The target was a bacterial thioredoxin-dependent peroxiredoxin.

Target sequence: MKNSLSRFKPLALLLSWLPFANPAQAEALQVGQPAPRFELTAQDGAKIDLASRQGKGWTVLYFYPKAGTPGCTTQACAFRDAIEAIRRQNAEVYGISTDEVKDLLSFHQKHKLAFTLLSDPDAKVTEAYGVKMPVLKMAKRWTFIVDPSLIVRQIDNDVDPALDARKVAESLKKLQAMP

Starting minibinder sequence: DLKEMKELIEESEEKFEKKGHKDKKGQKIFEKLVKIAKIIGKIVSGSKDYDKVVKEIGEDFDYIIDVV

Predicted complex (target, then binder):
Amino acid sequence: MKNSLSRFKPLALLLSWLPFANPAQAEALQVGQPAPRFELTAQDGAKIDLASRQGKGWTVLYFYPKAGTPGCTTQACAFRDAIEAIRRQNAEVYGISTDEVKDLLSFHQKHKLAFTLLSDPDAKVTEAYGVKMPVLKMAKRWTFIVDPSLIVRQIDNDVDPALDARKVAESLKKLQAMP
Amino acid sequence: DLKEMKELIEESEEKFEKKGHKDKKGQKIFEKLVKIAKIIGKIVSGSKDYDKVVKEIGEDFDYIIDVV
Repeated sequence: MKNSLSRFKPLALLLSWLPFANPAQAEALQVGQPAPRFELTAQDGAKIDLASRQGKGWTVLYFYPKAGTPGCTTQACAFRDAIEAIRRQNAEVYGISTDEVKDLLSFHQKHKLAFTLLSDPDAKVTEAYGVKMPVLKMAKRWTFIVDPSLIVRQIDNDVDPALDARKVAESLKKLQAMP
Repeated sequence: DLKEMKELIEESEEKFEKKGHKDKKGQKIFEKLVKIAKIIGKIVSGSKDYDKVVKEIGEDFDYIIDVV
């Protein structure tokens, strides 16, 4: 007669675990969520798997619209100039766009970039991060900071291309000082 | 009805010119979006999706004008 109470308790506890399964939350990546996994081809033809960063350090993923345009060039050069400071904080930088590998190689060589550019020509990773433009197969200018457990810890959705690398370096200091 | 799409394209062209974009790569991207908007507008003209498509294309125009 009285076992019905105990059956409801475990069920109620299980339902409290489903708020992250809410369909309204599945479309927008949020701080505290796992970074969408990917394997993309770098400008030099190497395959880069985000999962390989687990346990190794922080990962900066900056998305940008189009290699070789003025804003994208400014941003990439700023990251080039800051890359040693970022790496001293146990972090690595990847720039992601929907440009083809050959265009990324040309862009990388022309500006002597010292970090990896990743090609997402189908915009699948761009879309998984929620940063694809509605119509064009191009990325918006958003920057993500991902921790060594591959959890998103910062999202910048209003990136100034000239200031992004400095803000990222400052954010990495703040995020790593947190207990 | 193509009126809203034509007005969007004309308004976006005026905004793009006013911003003074001089970069040839950015100009080519804008011109590509104009071509896409004309094609998609014809495809969805008279459908229930027309208003949504006009809104989405407008978002791309605004982003390209202000970001690239």

All structures and binding outcomes described here were computed, and none was measured experimentally.

## Round 1: L33A

The binder swap L33A was judged a large loss for predicted binding. In the starting design, L33 on helix 2 lay against target L136, whereas the alanine variant could not be placed reliably on the target. Shortening the side chain probably removed a hydrophobic contact that helped seat the helix.

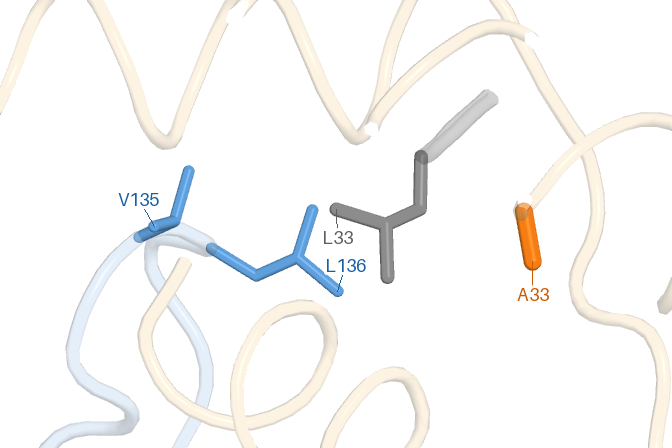
L33A overlaid on the earlier design's pose, with the old side chain in gray, the new one in orange and target V135 and L136 in blue. These views use one predicted model apiece and draw its polar contacts as dashes; some don't hold up in repeat predictions, and the text doesn't count them.

## Round 2: V67N

Taken on its own, V67N appeared to strongly disfavor modelled binding. V67, at the end of binder helix 3, had touched target P65 and hydrogen-bonded through its backbone to target R141. No dependable complex emerged for the variant, suggesting that the starting design relied on the nonpolar contact with P65.

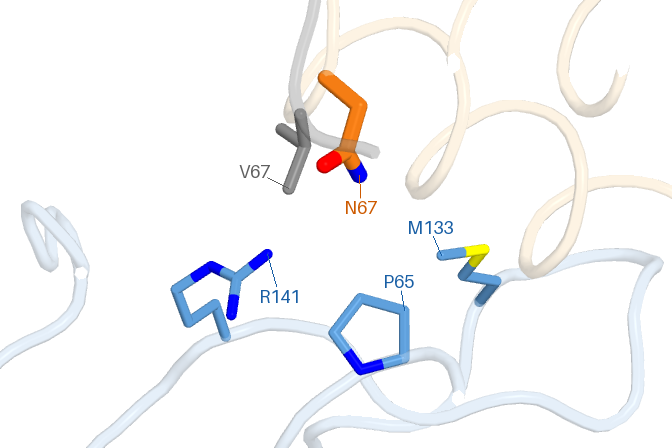
V67N superimposed on the earlier pose, with target P65, M133 and R141.

## Round 3: K25E

Predicted affinity with K25E was classed as severely compromised. K25 on binder helix 2 had rested against target K66 and hydrogen-bonded to the backbone of target A67; with glutamate, the binding mode became uncertain. A negative charge may have been poorly tolerated beside the backbone carbonyls of this loop.

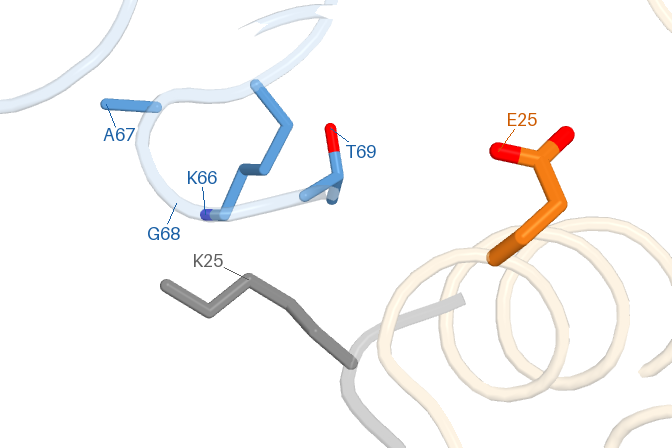
K25E laid onto the earlier pose, beside target K66, A67, G68 and T69.

## Round 4: I29A and D60M

The variant carrying I29A and D60M was predicted to be far less able to bind. Binder I29 had contacted target K66 and M138, while binder D60 had touched target V135 and hydrogen-bonded to the backbone of V135 and L136. The variant had no credible placement. Lost packing, lost hydrogen bonds or both could have been responsible.

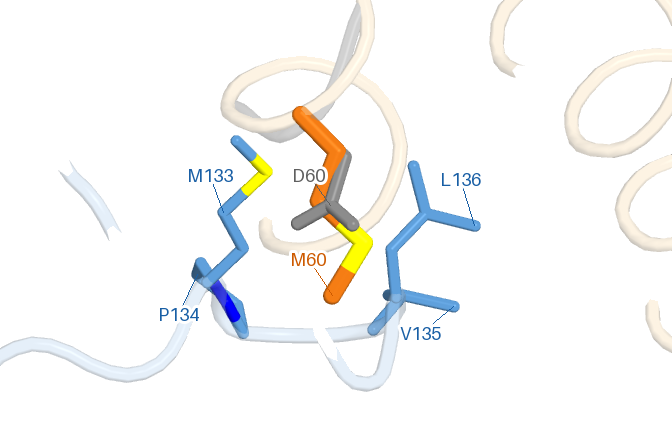
D60M overlaid on the earlier pose, with target M133, P134, V135 and L136.

## Round 5: E59F

Within the binding region, E59F strongly disfavored computed binding. E59 on binder helix 3 had lain against target P134, and the phenylalanine variant yielded no trustworthy complex. Aromatic rings often pack well on proline, so that contact alone did not explain the result.

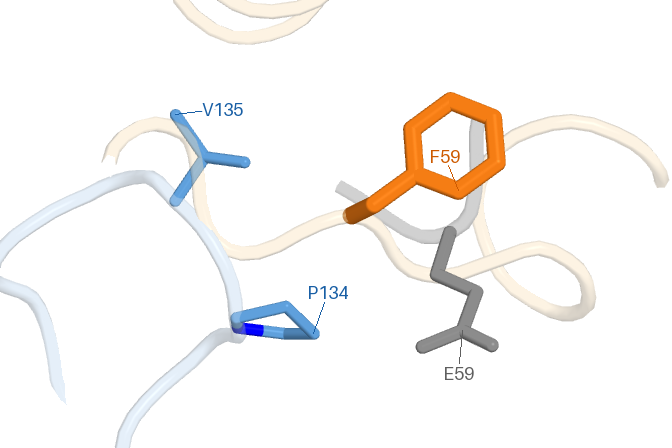
E59F superimposed on the earlier pose, near target P134 and V135.

## Round 6: V68N

When V68N was introduced, binding was predicted to weaken. The binder's terminal V68 had nestled against target P65 and T69, but the variant's position on the target was unresolved. A polar amide was presumably a poorer match for the proline ring and threonine methyl group.

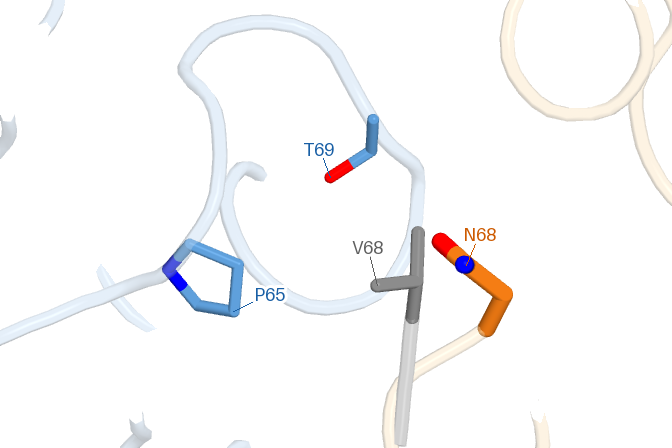
V68N laid onto the earlier pose, with target P65 and T69.

## Round 7: D23Y

D23Y was read as a loss for predicted binding, leaving the starting design as the current lead. D23, in a binder loop, had touched target P70, and no contacts could be assigned with confidence to the tyrosine. Its ring may have been too bulky for this spot.

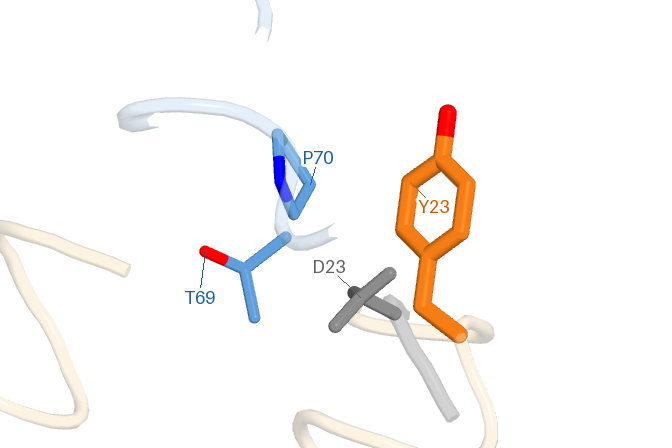
D23Y beside target T69 and P70.

## Round 8: G26V

By itself, G26V appeared to strongly favor modelled binding, and the variant became the current lead. G26 on binder helix 2 had made no persistent target contact. Valine packed against target T69, and the binder shifted its placement. The added nonpolar surface probably helped, and replacing a flexible glycine may also have steadied the helix.

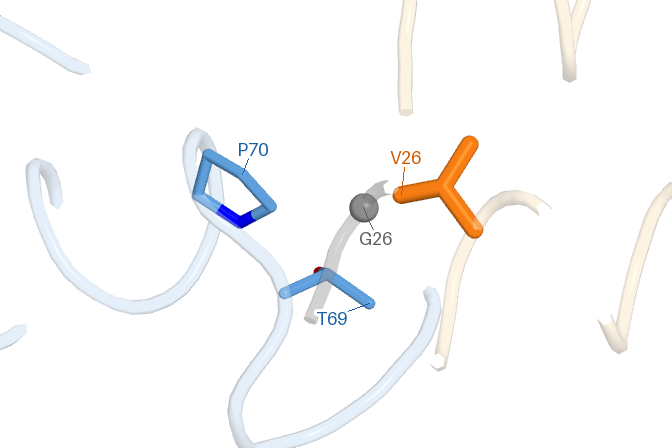
G26V with target T69 and P70.

## Round 9: D23N

Predicted affinity with D23N was classed as improved, and the swap joined G26V in the current lead. Binder N23 kept the contact with target P70 and added a hydrogen bond to the backbone of target G68. Unlike aspartate, asparagine has a side chain that can donate a hydrogen bond, which plausibly accounted for the gain. Elsewhere, binder V67 came to rest against target R141, and binder V68 formed a backbone-to-backbone hydrogen bond with target G71.

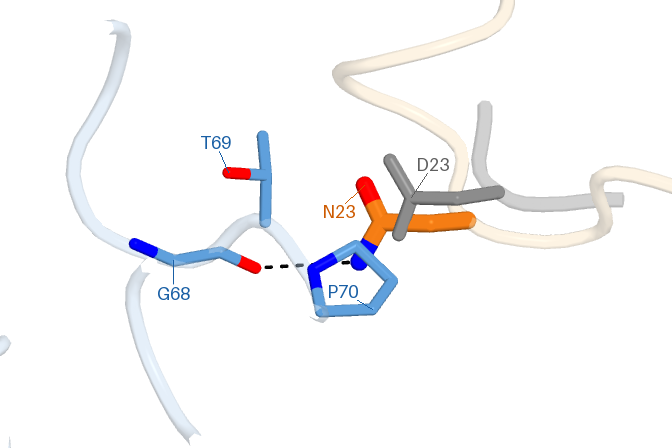
D23N next to target G68, T69 and P70.

## Round 10: D60W

The D60W variant was expected to be far less able to bind than the current lead. D60 on binder helix 3 had hydrogen-bonded to the backbone of target V135 and L136, and no reliable complex was obtained with tryptophan. The large indole likely crowded this loop and could not replace the carboxylate as an acceptor for backbone NH groups.

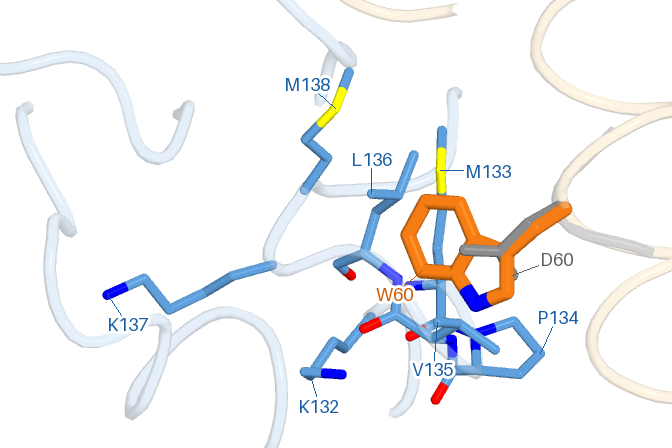
D60W overlaid on the earlier pose, with target residues K132 through M138.

## Round 11: D60P

At the same interface position, D60P strongly disfavored predicted binding. The variant lacked a well-defined placement. Proline could not reproduce the aspartate's hydrogen bonds to target V135 and L136, and it may also have distorted binder helix 3.

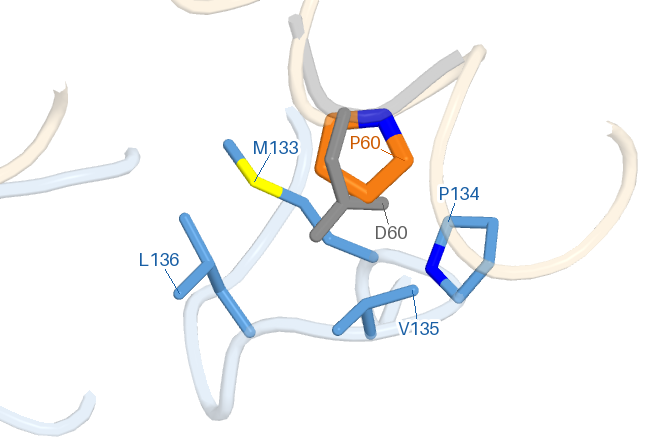
D60P superimposed on the earlier pose, with target M133, P134, V135 and L136.

## Round 12: I57T

Once I57T was introduced, computed binding weakened sharply. Binder I57 had only grazed target V135, yet the threonine variant could not be positioned convincingly. So marginal a contact did not explain the size of the loss; the isoleucine may instead have supported the binder's own helical packing.

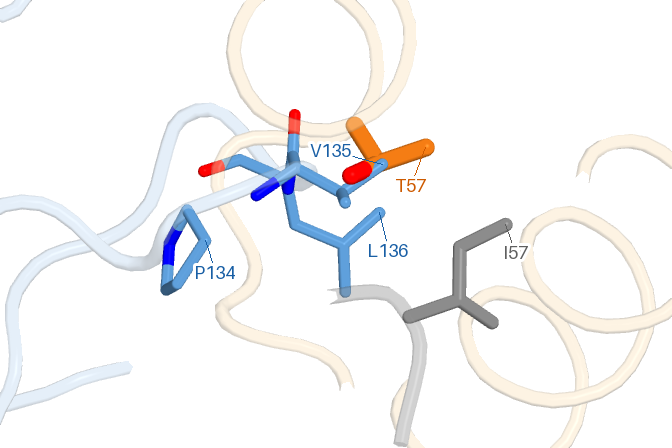
I57T laid onto the earlier pose, near target P134, V135 and L136.

## Round 13: K25L and V68L

The pair K25L and V68L was judged a gain for predicted binding, and both swaps entered the current lead. Binder L25 gave up the lysine's hydrogen bond to target A67 but stayed against target G68. Binder L68 retained the contacts with target P65, T69 and G71 and also reached target M138.

Elsewhere, binder D49, E56 and Y63 gained contacts with target F20, P19 and P65, respectively, while binder I64 lost touch with target M133. The longer nonpolar side chain at position 68 offered a plausible explanation, but neither swap was tested alone.

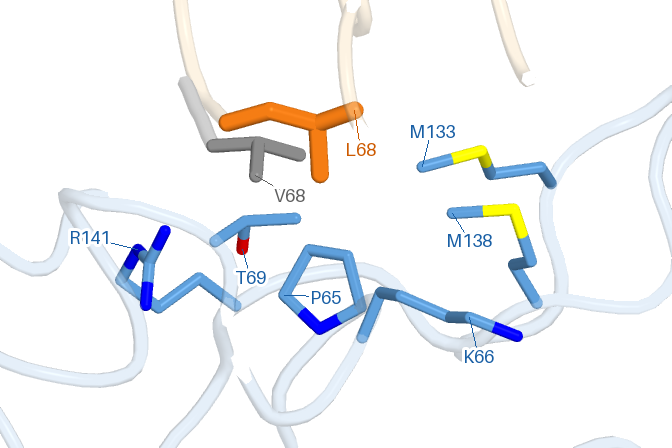
V68L among target P65, K66, T69, M133, M138 and R141.

## Round 14: N23H and I57L

Taken together, N23H and I57L appeared to disfavor modelled binding, and neither was kept. Binder H23 preserved the hydrogen bond to target G68 and the contact with target P70, while binder L57 sat more fully against target V135. Binder L25 and V26 picked up target K66 and P70, respectively, but the recent contacts of binder D49, E56 and Y63 with target F20, P19 and P65 disappeared. These mixed changes neither clearly explained the decline nor singled out one swap.

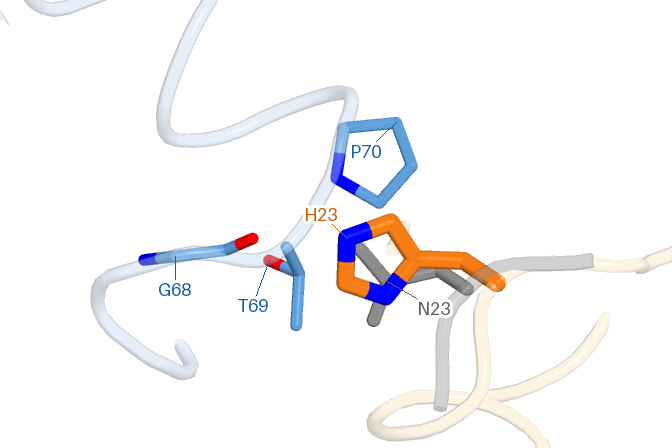
N23H with target G68, T69 and P70.

## Round 15: D60N

Predicted affinity with D60N was classed as severely compromised. Although asparagine is close to aspartate in size, the variant gave no dependable complex. Alongside the tryptophan and proline results, this suggested that the backbone of target V135 and L136 required a charged carboxylate, with shape alone being insufficient.

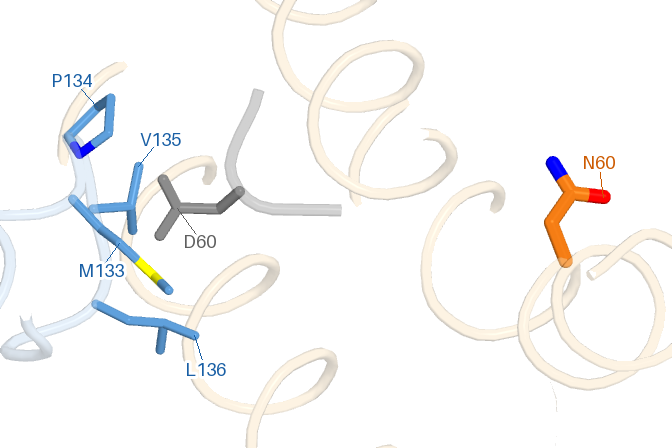
D60N overlaid on the earlier pose, beside target M133, P134, V135 and L136.

## Round 16: V67N

The V67N variant of the current lead was predicted to be better able to bind, and the swap was carried forward. Binder N67 kept the backbone hydrogen bond to target R141 but lost the valine's packing against it. Binder L68 gained a backbone hydrogen bond to target T69, while binder D49, E56 and Y63 parted from target F20, P19 and P65.

The same swap had caused a large predicted loss in round 2. By now, however, V67 no longer touched target P65, and the intervening swaps may have secured this region enough to accommodate a polar residue.

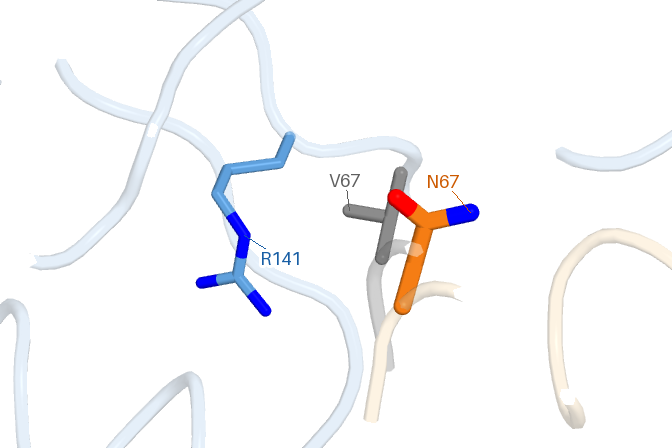
V67N beside target R141.

## Round 17: L33Y and L68A

Within the binding region, L33Y combined with L68A strongly disfavored computed binding, and the current lead stood. Binder Y33 touched target V135 as well as L136. Binder A68 kept its backbone hydrogen bonds with target T69 and G71 but lost its packing against target P65, T69 and M138, and binder I29 also lost M138. The missing terminal packing was a likely cause, although a penalty from the tyrosine could not be excluded.

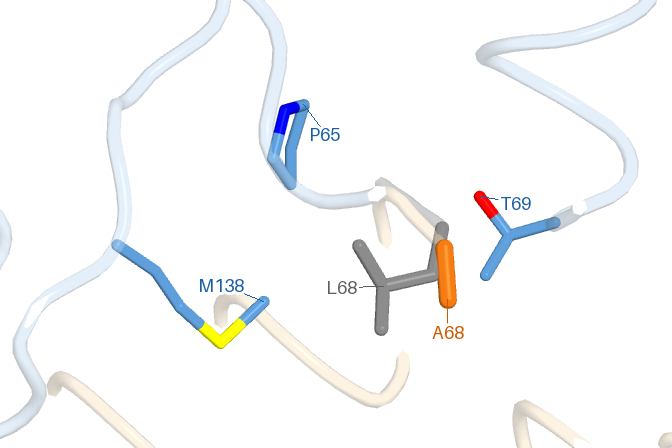
L68A with target P65, T69 and M138.

## Final design

The best design carried D23N, K25L, G26V, V67N and V68L, and was predicted to bind far better than the start, with a confidently modelled interface.

Final sequence: DLKEMKELIEESEEKFEKKGHKNKLVQKIFEKLVKIAKIIGKIVSGSKDYDKVVKEIGEDFDYIIDNL

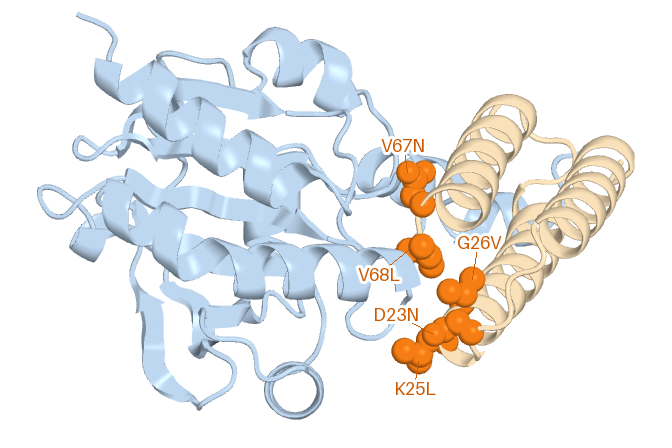
The whole final complex, with the target in pale blue, the binder in pale orange and side chains that differ from the start as orange spheres.

## What the target wants from a binder

The predictions favored a binder that engaged two target loops. Along target M133 to M138, they favored aspartate at binder position 60 to hydrogen-bond with the backbone, supported by nonpolar packing from binder L33 and probably I29. Along target P65 to P70, they favored asparagine at binder position 23 as a compact hydrogen-bonding partner, valine at 26 against target T69, and a sizeable aliphatic residue at 68, where leucine bridged both loops. Leucines at 25 and 68 were favored as a pair, and asparagine at 67 only after the other swaps were in place.

The predictions disfavored every tested replacement of binder D60, even asparagine. They also argued against tyrosine at 23, glutamate at 25, alanine at 33, threonine at 57, phenylalanine at 59, and asparagine or probably alanine at 68.